Engineer: The target is the anti-sigma F factor antagonist from Pasteuria, with this sequence: MSLQFQMCVLQHVLVVRLSGELDHHTGKKLREVVDDALAKGEISDVVFNMEELTFMDSSGLGVMLGRYRRITKNGGRLIFCSVQPAILRLMEMVGLCKLATLYDSERIAVASCEVAS

The starting binder is a nanobody, numbered sequentially along its chain: EVQLVESGGRLVRTGGSLRLSCAASGYTFGLYIAGWFRQAPGKEREVVAAIDLNNGAAWYADSVKGRFTISRDNAKNTVYLQMNSLKPEDTAVYYCARGPLHDLGDLPESDFDYWGQGTQVTVSS

Computed backbone of the complex, before any changes:
């Protein structure tokens, strides 16, 4: 299984675009990369773009829940966009949809971070 | 509501083996992680092993890697800890725990909602 990700910073928003499969093995790298980015700067919010994420298991959900906890401890928000239906079901099962906000597109998700200021 | 009951703790000699069991009763909604913790006399409780009950992925503390194996039998709602090559340093009260799905890379005991009462393991020289 493989996971690819692209990261960019738009003002104070870290955008992480995920492609492929998020499981126990690939989740370790995602944890490291996101946590390193959060440690470097003035990131307030994180947007995960899930458009090309085709698989996520319970280990992948656990990594996302851990990132939620870290981001909100620092006063920020975790936002998801473009989540495919099977993955949305998993996120609903663990209550992640009640903890984080979901949008249809990255453009809308990033715009929501500007309105909250 | 979940109730956890450990069993299998006893006195064994150094180099021996022991299997701990943790039977769960009651209903849990959602996805869960199970863990084994231990507390030696005069020490803080520490996580020893954990398992994602949904996909079977396991995590082990460095002090027990290669010697301990966590496993599950979901049909019996039971989690096991197989302990091989036991050392006097493994002497502790062992607790099983369950909590909602969370990151296997970060296992603080505050993330575990349900705890057993503990079972004593004593390893003699």

How does it sit on the target?

Analyst: The structures and binding effects here are all computed, not measured, and may be mistaken. In the binder's CDR1, L31 rests against target M93 and V94. In CDR2, D52 hydrogen-bonds to target S58, N55 to S58 and S59, and A57 lies against H24 in a target loop. In CDR3, L101 nestles against the target's helical residues S58, L61 and L65, while L104 meets H24. Binder D103 forms salt bridges with target R31 and R67, and binder D111 with R69.

Engineer: What does D103S do to the strength of the complex?

Analyst: It is predicted to weaken it. The CDR3 aspartate pairs with target R31 and R67, whereas the serine variant has no reliable pose. Serine is shorter and uncharged, so it probably cannot hold those arginines as a carboxylate does. D103 stays.

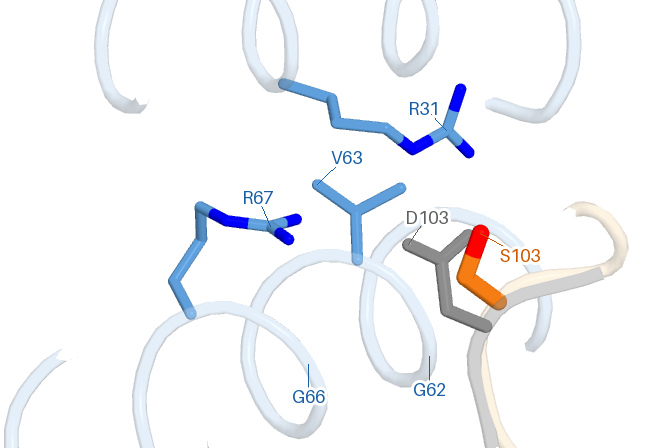
D103S laid onto the earlier pose near target R31 and R67, with the old side chain gray, the new one orange and target residues blue. Throughout, dashed lines are the polar contacts of just the one model drawn; the description keeps to bonds found in a majority of the models.

Engineer: Would a variant with G30R and L104T outcompete the starting design for the target?

Analyst: No, it is predicted to lose by a wide margin. G30 in CDR1 has no steady contact, while L104 in CDR3 leans on target H24. The variant cannot be placed with confidence. Threonine may cover the histidine less well, or arginine may disturb CDR1, but their effects cannot be separated.

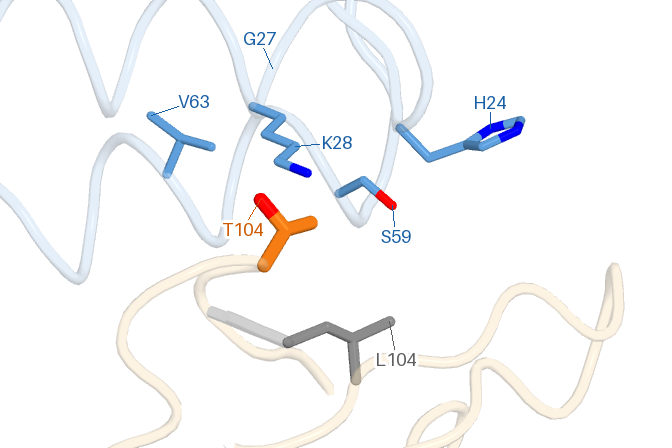
L104T, with target H24, S59 and V63.

Engineer: Suppose someone swaps in D103Y and L104H. Is that an upgrade for binding?

Analyst: No, a large predicted downgrade. The original CDR3 residues reach target R31, R67 and H24, and where their replacements sit is uncertain. Losing the negative charge is a plausible cause, as with D103S, though trading leucine for a more polar ring may also matter.

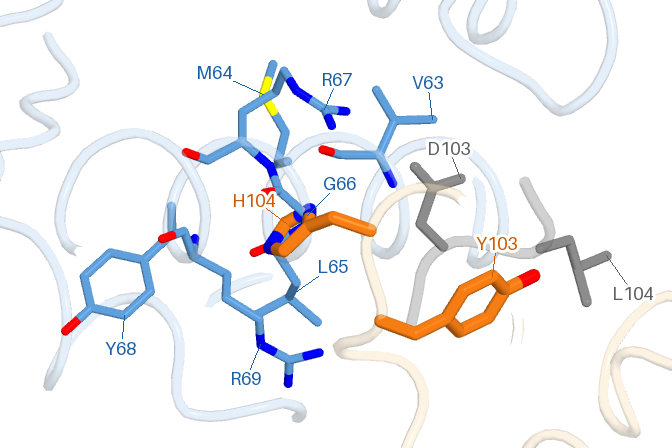
D103Y and L104H laid onto the earlier pose, near target V63, G66 and R67.

Engineer: Is binding diminished in the variant with L101T and D103W?

Analyst: Yes, greatly diminished in the prediction, with no dependable pose. Threonine offers less hydrophobic surface than L101 presents to target L61 and L65, and tryptophan cannot replace the salt bridges from D103 to target R31 and R67. Either CDR3 substitution could be responsible.

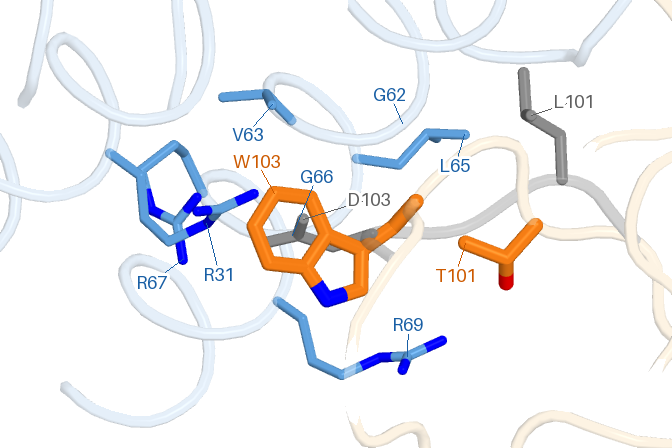
L101T and D103W laid onto the earlier pose, with target R31, L65 and R67.

Engineer: Should L104T and G105D go into affinity maturation?

Analyst: No, together they are expected to undermine binding severely. In CDR3, L104 contacts target H24 and G105 only grazes R31. An aspartate near that arginine sounds attractive, but the variant has no trustworthy pose. L104T appears in another large loss, which casts suspicion on it without isolating it, and the loop may also need glycine's flexibility.

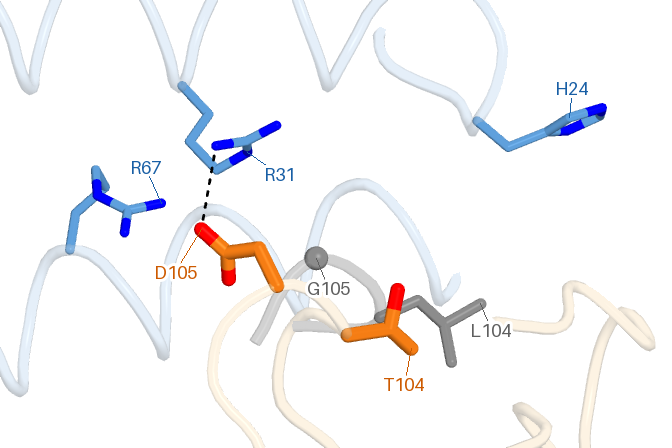
L104T and G105D, with target H24, R31 and R67.

Engineer: Should A57Y be considered a gain-of-binding variant?

Analyst: No, predicted binding is about the same. This CDR2 position lies against target H24 as either alanine or tyrosine. There seems to be room for a ring but little reward for it, so the starting design remains the best design so far.

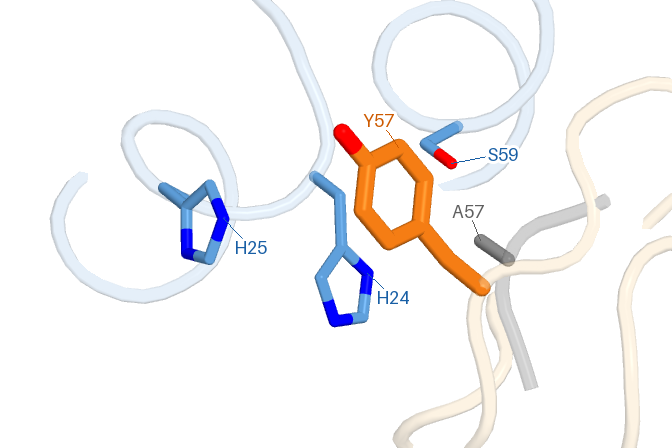
A57Y beside target H24, H25 and S59.

Engineer: What do F29G and D52T do to the strength of the complex?

Analyst: They weaken the modelled complex sharply and leave its pose unresolved. D52 in CDR2 hydrogen-bonds to target S58, and threonine may lack the reach to do so. F29 has no steady target contact, but replacing a large ring with glycine could loosen CDR1. Neither substitution is kept.

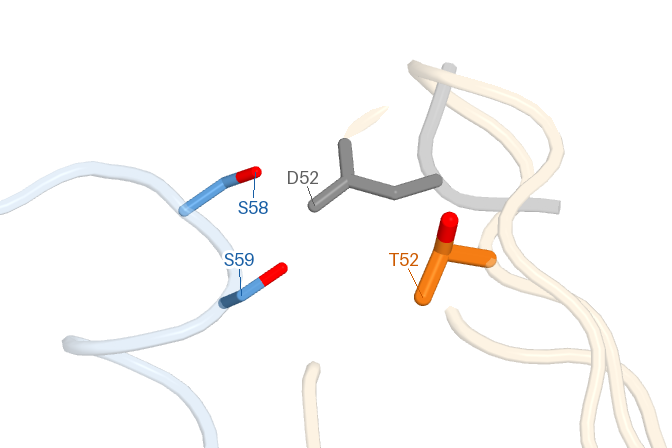
D52T beside target S58 and S59.

Engineer: Would a variant with H102F and D111W outcompete the best design so far?

Analyst: Yes, on the prediction it plausibly would. In CDR3, H102 only brushes target G62, whereas F102 lies against L65, G66 and R69. W111 gives up the aspartate's salt bridge to target R69 and finds no steady partner, while binder D106 gains a salt bridge to R70. The added packing and new pairing may outweigh that loss, though neither substitution can take the credit alone. Both are carried forward.

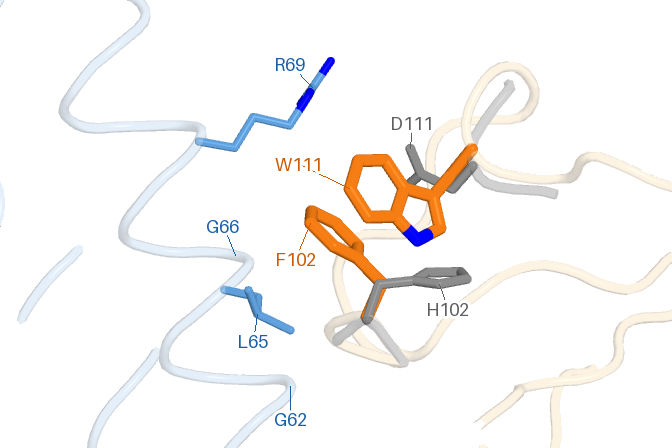
H102F and D111W, with target G62, L65, G66 and R69.

Engineer: Suppose N55R and A57Q are added to that design. Is that an upgrade?

Analyst: No, a steep downgrade in computed binding. In CDR2, N55 hydrogen-bonds to target S58 and S59, and A57 touches H24. No reliable pose emerges for the variant. A long, charged arginine probably suits those serines less well than a compact amide, though the glutamine may contribute too.

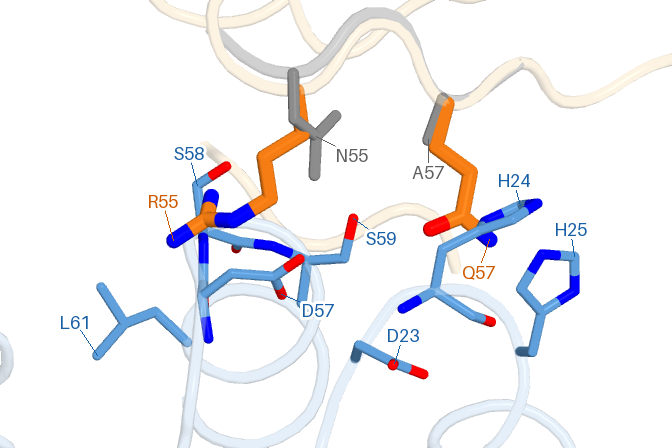
N55R and A57Q laid onto the earlier pose, near target H24, S58 and S59.

Engineer: Is binding diminished with A57S and P108E?

Analyst: Yes, it is predicted to fall a long way. A57 in CDR2 rests on target H24 and P108 in CDR3 on R69, but the variant's contacts are uncertain. Serine adds polarity to a packing site, and removing proline frees the backbone. This round alone cannot say which matters.

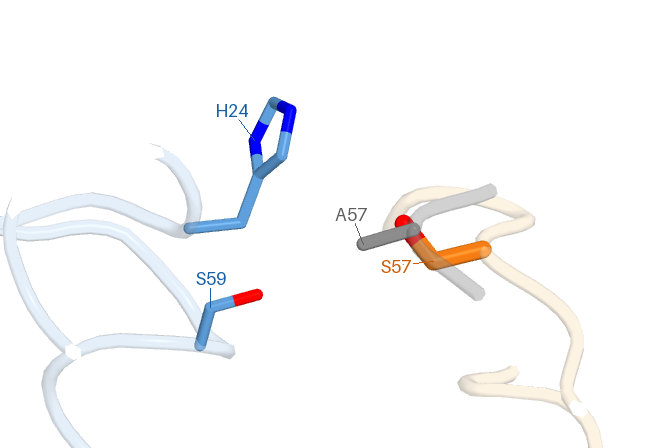
A57S beside target H24 and S59.

Engineer: Do L31D and N55S belong in affinity maturation?

Analyst: No, they are predicted to damage binding badly, and the variant has no convincing pose. L31 in CDR1 sits against target M93, a hydrophobic neighbor poorly suited to a carboxylate. Serine in place of N55 may be too short to bond with target S58 and S59. Either could account for the loss.

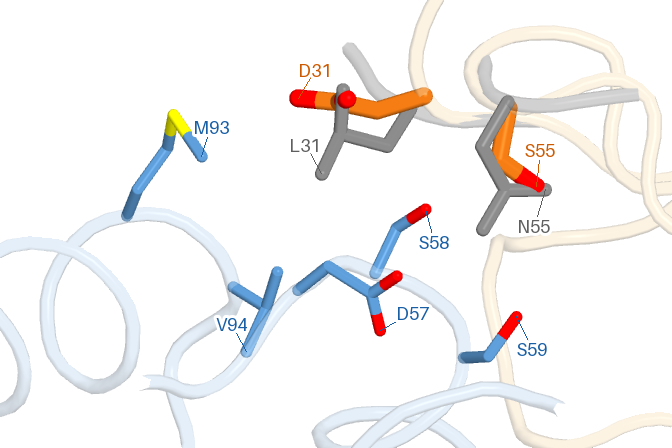
L31D and N55S laid onto the earlier pose, with target S58, S59, M93 and V94.

Engineer: Does D106Y count as a gain-of-binding variant?

Analyst: No, it shows a large loss of predicted binding. In the best design so far, D106 in CDR3 forms salt bridges with target R67 and R70. The tyrosine variant cannot be placed reliably. As this substitution comes alone, it suggests that these helical arginines favor a small acid over a bulky neutral ring.

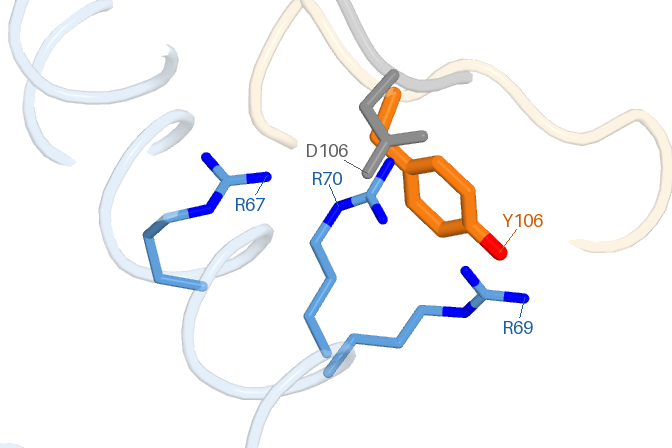
D106Y laid onto the earlier pose, near target R67, R69 and R70.

Engineer: What do L101F and F102W do to the strength of the complex?

Analyst: They are expected to weaken it greatly. L101 fits against target S58, L61 and L65, and F102 against L65, G66 and R69. Enlarging both CDR3 residues may crowd that helix, but the new pose is too uncertain to confirm it.

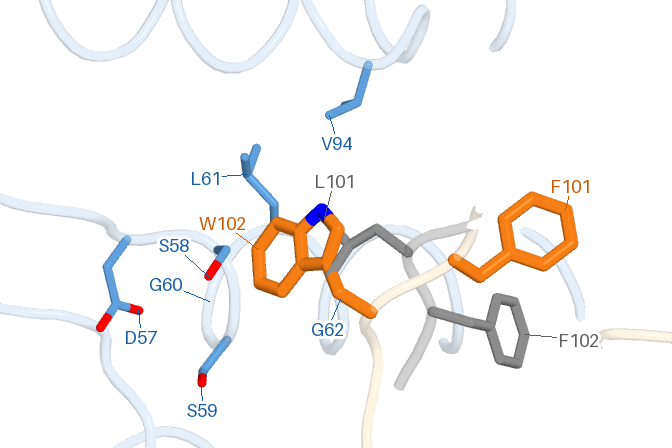
L101F and F102W laid onto the earlier pose, near target S58, L61 and G62.

Engineer: Would P108E alone outcompete the best design so far?

Analyst: Yes, it is predicted to win, and it is carried forward. The contacts do not readily explain why. P108 touches target R69, while E108 has no steady partner. Binder L101 gains packing against target G62, and W111 against R69, but N55 loses its hydrogen bond to S58, and F102 leaves L65 and G66. Extra negative charge near a basic surface may help.

The same substitution on the same parent fares far worse alongside A57S, which implicates the serine in that earlier round. Why serine should hurt where tyrosine is tolerated remains unclear.

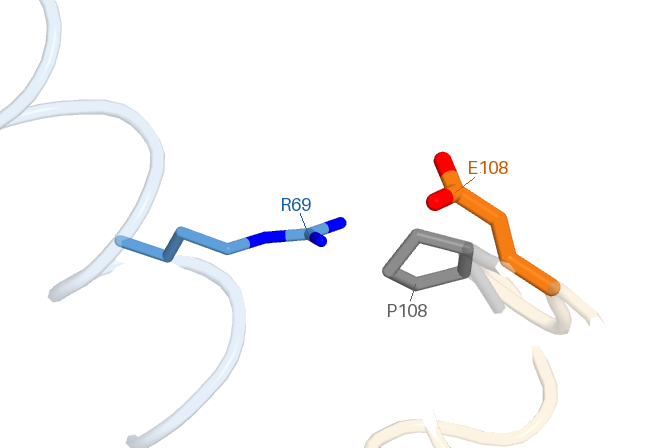
P108E beside target R69.

Engineer: Suppose someone now swaps in F102A and W111D. Is that an upgrade?

Analyst: Yes, a large upgrade in predicted binding, and both are kept. By now F102 only skims target G62, and alanine does the same. W111 lies against target R69, whereas the restored aspartate forms a salt bridge with it. Beyond CDR3, binder D52 gains a hydrogen bond to target S59, N55 regains its bond to S58, and A58 makes a backbone hydrogen bond with H24. Less bulk and better charge pairing may let the nanobody settle more closely, though the substitutions' shares are unknown.

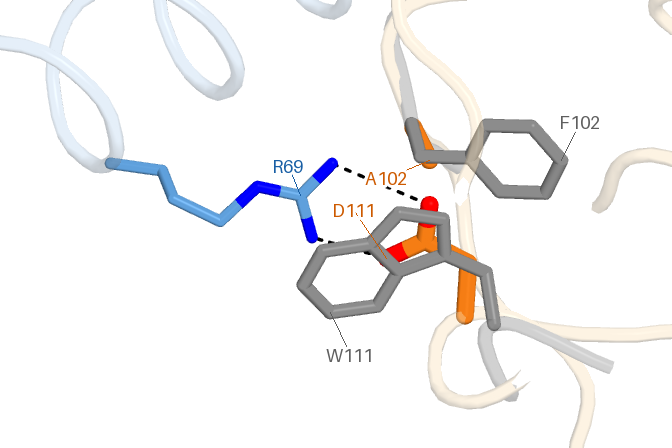
F102A and W111D, with target R69.

Engineer: Which design comes out best overall?

Analyst: That one, with this sequence: EVQLVESGGRLVRTGGSLRLSCAASGYTFGLYIAGWFRQAPGKEREVVAAIDLNNGAAWYADSVKGRFTISRDNAKNTVYLQMNSLKPEDTAVYYCARGPLADLGDLEESDFDYWGQGTQVTVSS

It differs from the start only by H102A and P108E, and is predicted to bind far better, with a confidently modelled interface. Here binder E108 forms salt bridges with target R69 and K73.

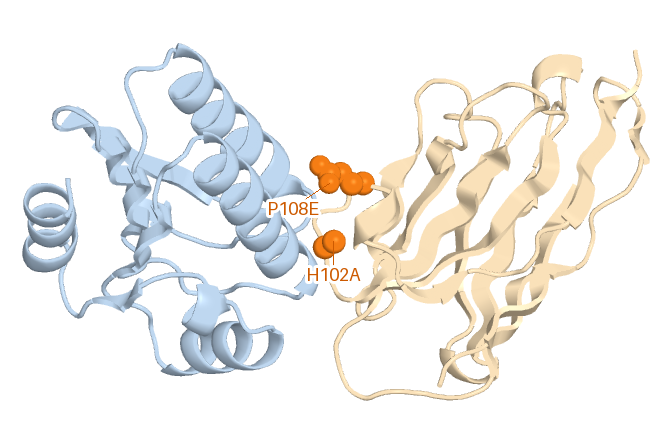
The whole final complex, with the target pale blue, the binder pale orange and side chains that differ from the start as orange spheres.

Engineer: So what does this target want from a binder?

Analyst: The predictions favor an acidic CDR3 facing the target's basic residues: D103 for R31 and R67, D106 for R67 and R70, E108 for R69 and K73, and D111 for R69. Single substitutions support the acids at 103, 106 and 108 most directly. In CDR2, they favor compact polar side chains, D52, N54 and N55, around target S58 and S59. Leucine appears to suit binder 31 against target M93, 101 against L61 and L65, and 104 near H24, although that evidence comes from paired substitutions.

The predictions argue against neutralizing binder D103 or D106, placing serine at 57, or enlarging 101 and 102 together. Aromatics at 102 and 111 help in one setting, but with E108 present, the favored pair is a small alanine at 102 and an aspartate at 111.